Mutations in a minibinder designed against a YerC/YecD protein

The target is the TrpR-like protein YerC/YecD from Oscillospiraceae, or possibly one domain of it. The binder is a 66-residue minibinder.

Target sequence: MQSVNSESLDRLYRVILQLKSIEECYDFFEDLCTIKELRDLSQRLDVAFLLDRGLSYQAVAGETGVSSATICRVKKCLDYGSGGYRRAIDRAGAPDEKGG

Starting binder sequence: SLERIRRLLEELGRLVERFAGRSSEPIDWAKMVYAAYLFDFENGKIQGKDEVIEVLEDAIETLRAQ

Structure prediction before any mutation:
Amino acid sequence: MQSVNSESLDRLYRVILQLKSIEECYDFFEDLCTIKELRDLSQRLDVAFLLDRGLSYQAVAGETGVSSATICRVKKCLDYGSGGYRRAIDRAGAPDEKGG
Amino acid sequence: SLERIRRLLEELGRLVERFAGRSSEPIDWAKMVYAAYLFDFENGKIQGKDEVIEVLEDAIETLRAQ
Repeated sequence: MQSVNSESLDRLYRVILQLKSIEECYDFFEDLCTIKELRDLSQRLDVAFLLDRGLSYQAVAGETGVSSATICRVKKCLDYGSGGYRRAIDRAGAPDEKGG
Repeated sequence: SLERIRRLLEELGRLVERFAGRSSEPIDWAKMVYAAYLFDFENGKIQGKDEVIEVLEDAIETLRAQ
């Protein structure tokens, strides 16, 4: 079982909520994360967007190279999780706005 | 190990069979997990065995909660 200290998690979220521009996000997450960690986070979000568009598990794996376990977990969260992916996707729009 | 994954797939398969006539988002997710990993297991494509075990255990627990 994975458990994160809730006081530390609240602090992280409060700091994130204070970010006021995409530039501030780049600065903060580049300091906080390794390149690998950022890639992993962005890939999970990309998977969520692709699944929301109706792509099959196989199509998502082919496009992203993300592990099958990760795709399954993202699918679960998107379909009947906490609603976090759903809210983010609705607010941010589809990834294909980037010309994909 | 692959032996544990095989045992989890057998258990998950039995649960999927018990839910064969039912559909809901949790049930359908667990059925998809079973189908995907059964395919990968049969084709020797299992990678990240610890993560696979966790996902299979989650699918089993999901069906047992239904």

The site on the target comprises helical residues Y57, Q58, S68, A69, I71, C72, R73, K75, K76 and D79, with loop residues G65, S67 and Y80. All structures and outcomes are computed, not measured, and may not reflect real binding. Each design adds mutations to the template, the best binder so far. The first template is the starting binder, which has no reliable modelled position on the target.

Design 1, Y37L in binder helix 2, gives a large predicted gain in binding. The binder now docks convincingly, with L37 against target S68. The smaller leucine plausibly fits where the tyrosine ring obstructed the approach. This design becomes the template.

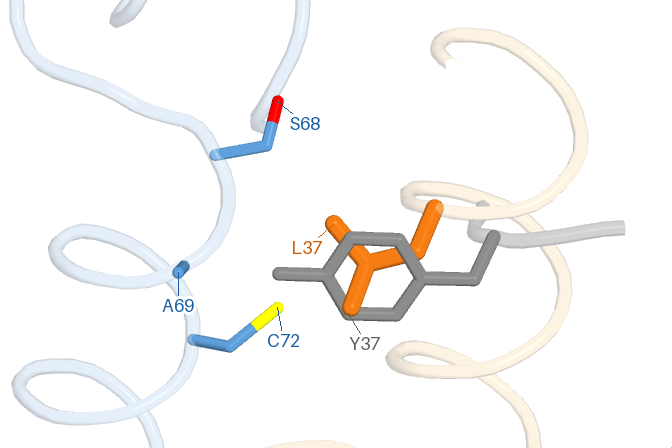
Y37L near target S68, A69 and C72, with the old side chain in gray, the new one in orange and target residues in blue. Throughout, dashed lines are the polar contacts of just the one model drawn; some don't hold up in repeat predictions, and the text doesn't count them.

With P26Y+A35W, both in helix 2, design 2 is predicted to bind less tightly. Binder Y26 lies against target Y80, as the proline did. Binder A35 had no steady target contact, and W35 only grazes target Y57. The added bulk gains little, but the contacts do not explain the loss.

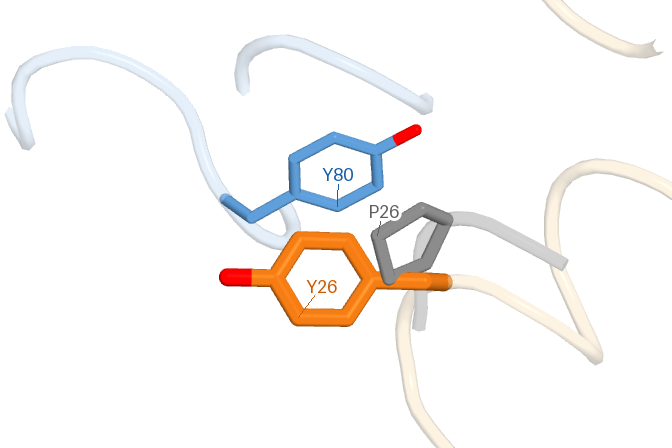
P26Y beside target Y80.

If W29Q+M32D is introduced (design 3), the template is expected to be much the better binder. In helix 2 of the template, W29 hydrogen-bonds to the backbone of target C72 and rests against target C72, K75, K76 and Y80, while binder M32 touches target K75. The mutant has no dependable pose, probably because smaller polar groups cannot cover this surface, even with an acid offered to the lysines.

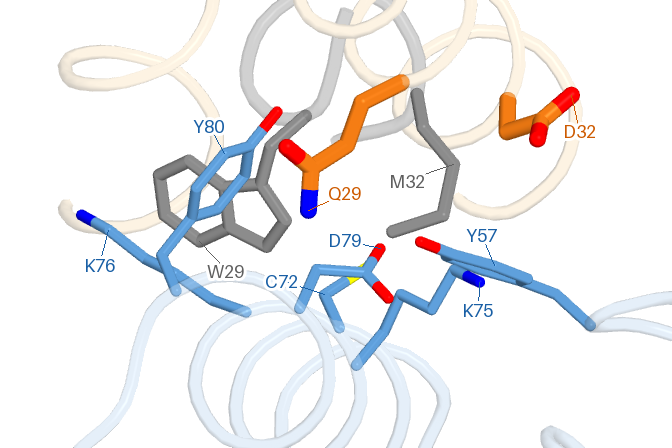
W29Q+M32D with target Y57, C72, K75, K76, D79 and Y80.

For design 4, E51D in helix 3, the computed effect on binding is strongly negative. Binder E51 hydrogen-bonds to target S67 and T70, lies against target A69 and R73, and forms a salt bridge with that arginine. Aspartate keeps the charge but is one carbon shorter, and reliable docking is lost. This single mutation suggests that reach matters here and that charge alone is insufficient.

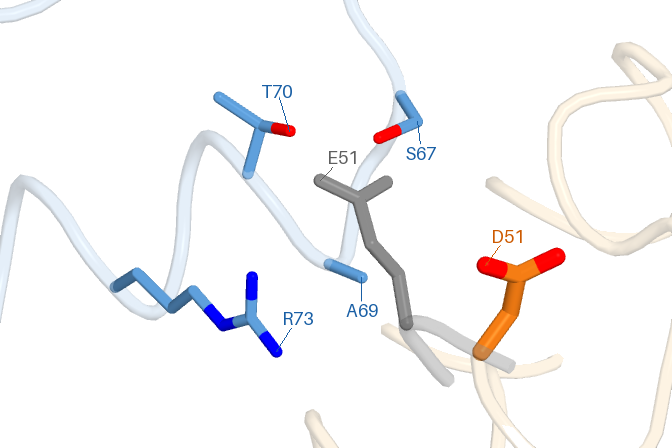
E51D laid onto the earlier design's pose, with target S67, A69, T70 and R73.

Design 5, E25P+P26K+Q47E, is predicted to be about on par with the template. Binder positions 25 and 26 still touch target Y80, while loop residue 47 retains only a marginal contact with target S67. Binder V55 gains contact with target C72, and binder E51 loses its hydrogen bond to target T70. These shifts may offset one another, and the template is kept.

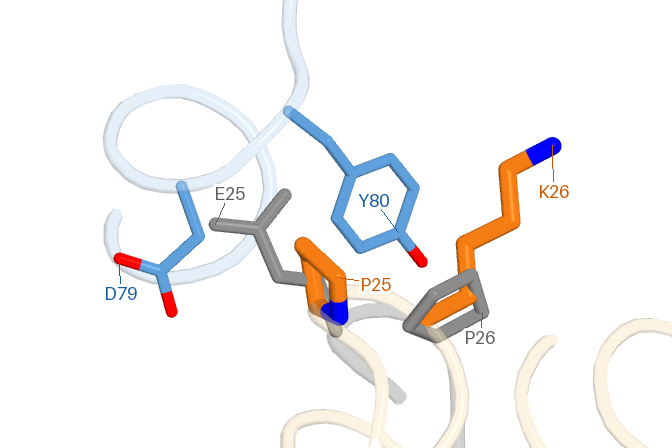
E25P+P26K near target D79 and Y80.

Design 6, E25R+W29D+F39V in helix 2, gives a large predicted loss. Binder E25 had touched target Y80, and binder F39 had no steady partner. The mutant cannot be placed reliably. Removal of W29, with its broad contact and its hydrogen bond to target C72, is the likeliest cause, as in design 3, although neither design isolates it.

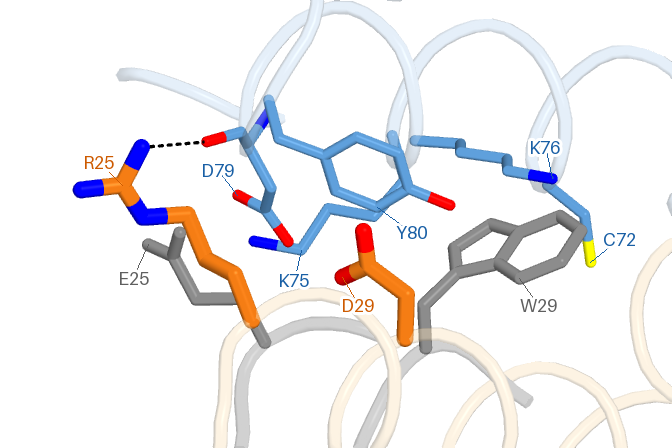
W29D and E25R with target C72, K75, K76, D79 and Y80.

With E25P+A36I+E54W, design 7 is predicted to bind more tightly. Binder P25 keeps the contact with target Y80. In helix 2, I36 reaches target C72 as well as Y57, which the alanine already touched. In helix 3, W54 rests against target R73 in place of a salt bridge. Fuller nonpolar packing may explain the gain, but no mutation can be credited alone. All three enter the template.

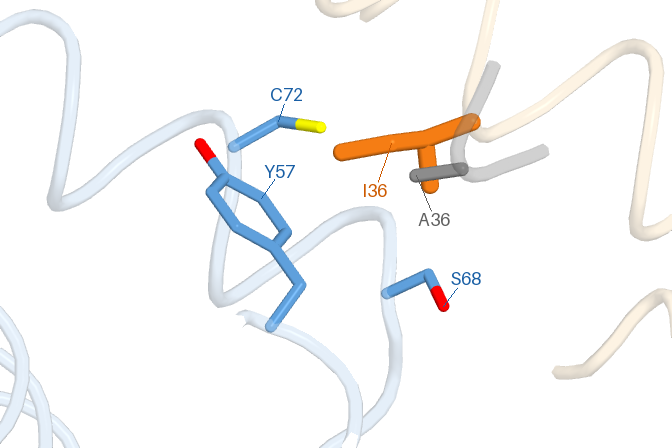
A36I with target Y57, S68 and C72.

If M32F+V52T+D58E is introduced (design 8), the template is expected to be roughly matched. Binder F32 meets target C72 and K75, as the methionine did. In helix 3, position 52 still only brushes target A69, and E58 keeps the salt bridge to target K76 while also leaning against it. Binder E51 loses some packing with target R73. The interface changes little, and the template stands.

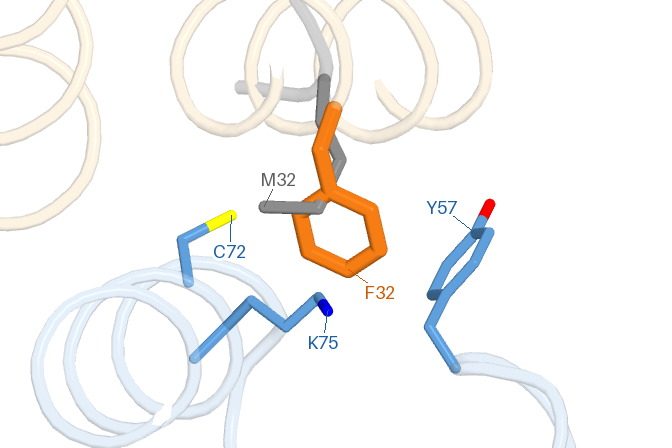
M32F with target Y57, C72 and K75.

For design 9, P25M+P26Y+E51N, the computed effect on binding is strongly negative, and no credible pose remains. The mutations replace both binder prolines beside target Y80 and remove the charge that paired binder E51 with target R73. Proline restricts the backbone, so losing both may loosen this end of helix 2 while helix 3 is also weakened.

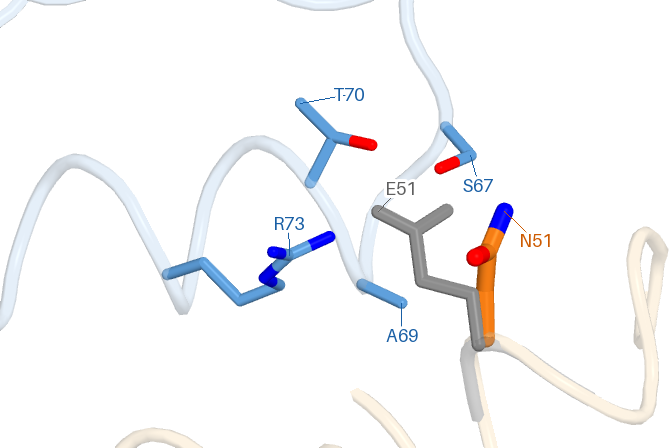
E51N laid onto the earlier design's pose, with target S67, A69, T70 and R73.

Design 10, L37I+D40N in helix 2, is predicted to bind more loosely than the template. Binder L37 lightly touched target S68 and A69, whereas I37 brushes only S68. Binder N40 preserves the aspartate's hydrogen bond to target S68. Farther away, binder E51 loses packing with target A69 and R73 and its hydrogen bond to target T70, suggesting a less favorable seating of helix 3.

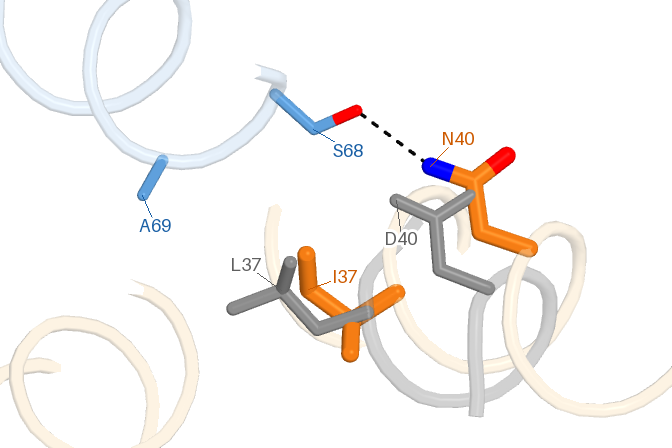
L37I+D40N near target S68 and A69.

Design 11, E51N+D58E, gives a predicted loss. Binder N51 touches target A69 and hydrogen-bonds to target T70 and R73, but lacks the glutamate's salt bridge and its bond to target S67. Binder E58 still pairs with target K76, which points to position 51 as the likelier cause. Docking survives, so the changes at binder positions 25 and 26 probably contributed to the larger loss in design 9.

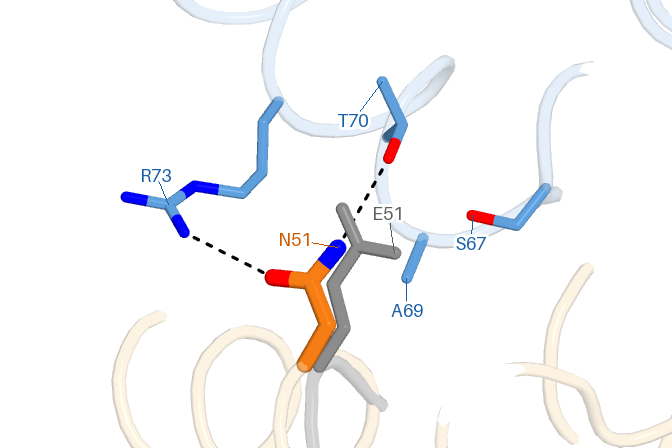
E51N with target S67, A69, T70 and R73.

With W29E+E51L, design 12 is predicted to bind far less tightly and no longer docks reliably. Glutamate cannot reproduce the broad contact of the binder's tryptophan with target C72, K75, K76 and Y80. Leucine cannot form side-chain hydrogen bonds to target S67 and T70 or a salt bridge with target R73. Either change could account for the result.

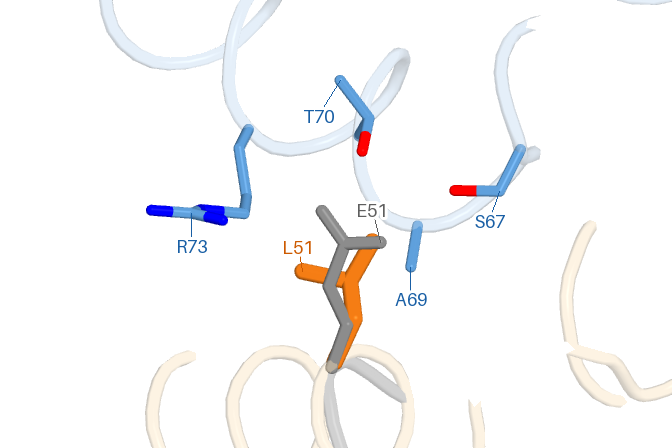
E51L laid onto the earlier design's pose, with target S67, A69, T70 and R73.

If M32F+W54E is introduced (design 13), the template is expected to be outperformed. Binder F32 keeps the contacts with target C72 and K75, and the restored E54 forms a salt bridge with target R73. Binder E51 gives up its own bridge to that arginine, its contact with target A69 and its bond to target T70, while binder V55 reaches target C72. M32F was part of the neutral design 8, so the gain may come from E54 or from the combination. Both mutations are carried forward.

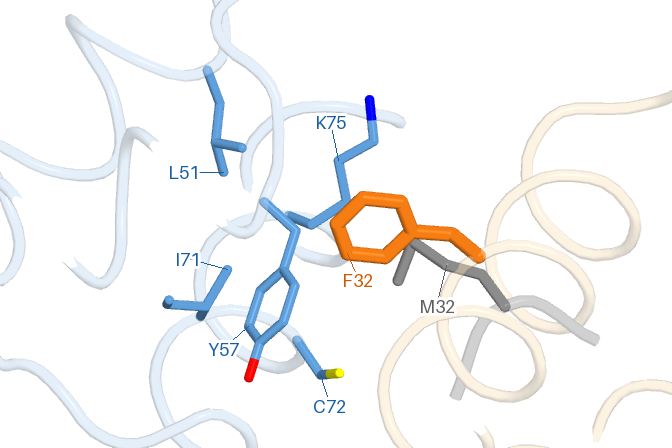
M32F with target L51, Y57, I71, C72 and K75.

For design 14, L37R+E51Q+V52R, the computed effect on binding is strongly negative. In the template, binder L37 and V52 only skim target S68 and A69, respectively, and binder E51 lies against target R73. The mutant has no trustworthy pose. Adding two long cations and removing an acid plausibly causes crowding and repulsion at this positively charged site.

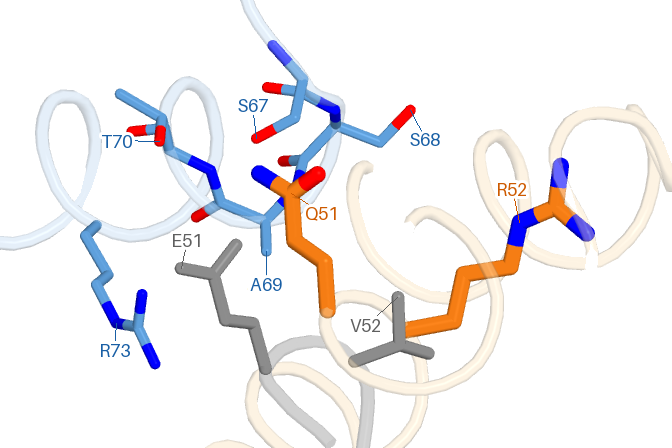
E51Q and V52R laid onto the earlier design's pose, with target S67, S68, A69, T70 and R73.

Design 15, L37V, is predicted to be about on par with the template, which is retained. The leucine's faint contact with target S68 disappears, and valine finds no steady partner. Leucine's packing thus seems dispensable here, supporting the idea that design 1 benefited mainly from removing the tyrosine.

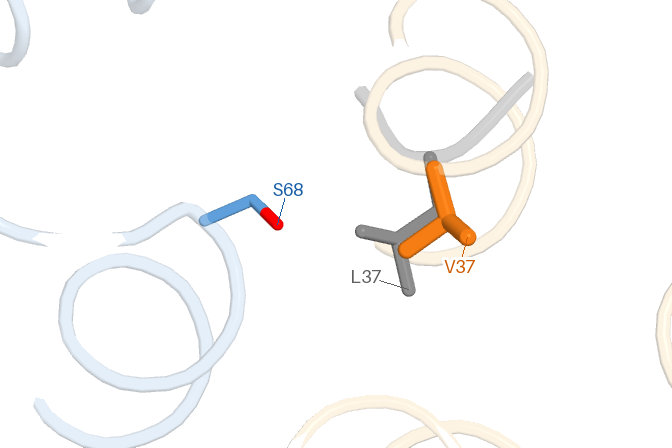
L37V near target S68.

Design 16, I36V+L37N, gives a predicted gain. Binder V36 keeps the contact with target Y57 and adds target S68. Binder N37 hydrogen-bonds to that serine, while binder D40 loses its bond to it. Binder F32 also reaches target Y57, and binder E51 gains a backbone hydrogen bond to target R73. A smaller side chain next to a polar amide may let helix 2 sit more snugly. The pair enters the template.

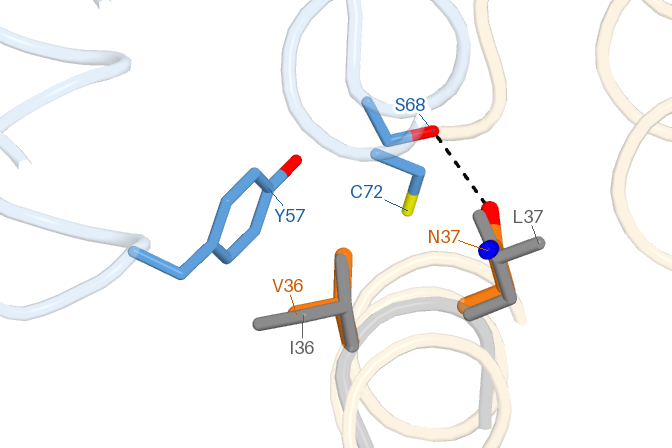
I36V+L37N with target Y57, S68 and C72.

With P26F+V36Y+T62I, design 17 is predicted to bind far less tightly, and its placement becomes uncertain. Binder P26 had rested against target Y80, which T62 in helix 3 only grazed. Binder V36 sat against target Y57 and S68, a space that accepts alanine, valine and isoleucine but may be too small for tyrosine. The other mutations may also contribute.

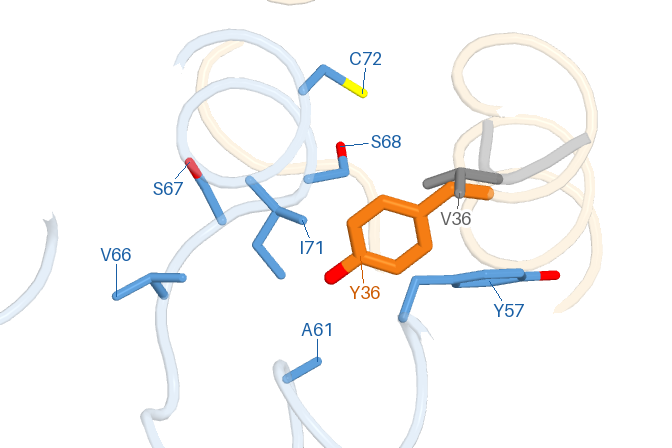
V36Y with target Y57, A61, V66, S67, S68, I71 and C72.

If V33L+E51Y is introduced (design 18), the template is expected to be much the better binder. In the template, V33 of helix 2 touches target C72, and E51 lies against target R73 with a backbone hydrogen bond to it. The mutant has no reliable pose. Both replacements are larger and may crowd the target, and the tyrosine also removes a charge complementary to the site.

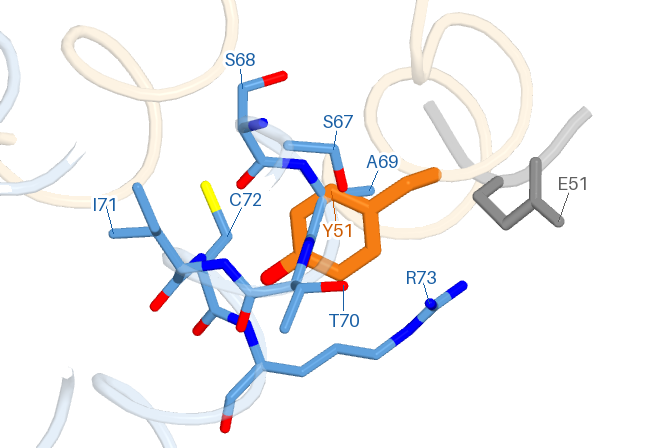
E51Y laid onto the earlier design's pose, with target S67, S68, A69, T70, I71, C72 and R73.

The best design overall is design 16, which differs from the start by E25P+M32F+A36V+Y37N. It is predicted to bind far better than the starting binder, and its interface is modelled with confidence.

Final binder sequence: SLERIRRLLEELGRLVERFAGRSSPPIDWAKFVYAVNLFDFENGKIQGKDEVIEVLEDAIETLRAQ

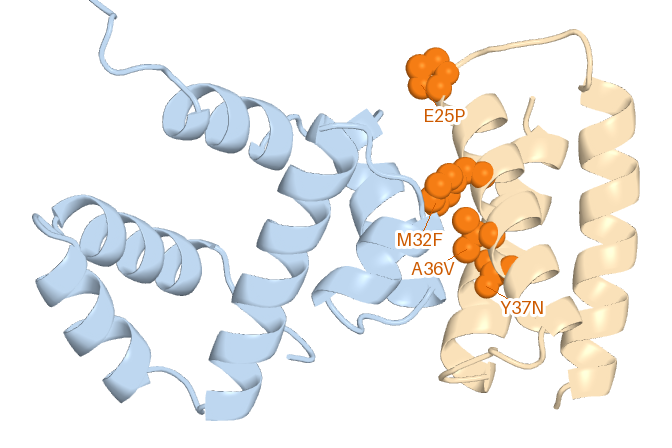
The final complex, with the target in pale blue, the binder in pale orange and side chains that differ from the start as orange spheres.

The predictions favor a binder with a largely nonpolar face on helix 2. At its center, W29 hydrogen-bonds to the backbone of target C72 and covers target K75, K76 and Y80. Binder F32 meets target Y57, I71, C72 and K75, and compact aliphatic residues at binder positions 33 and 36 fill in against target C72, Y57 and S68. Binder P25 and P26 rest on target Y80. At the other end, a modestly sized residue suits binder position 37, where asparagine hydrogen-bonds to target S68. Binder F39 touches target Q58, and binder D40 hydrogen-bonds to target Y57.

On helix 3, the predictions favor acidic residues facing the target's basic side chains: E51 and E54 at target R73, and aspartate or glutamate at binder position 58 for target K76, with binder V55 against target A69. They disfavor every tested design that replaces binder W29 or E51, even with aspartate at 51. They also argue against aromatic residues at binder positions 26 and 36, and against tyrosine or arginine at 37, although among these only the tyrosine at 37 is assessed in isolation.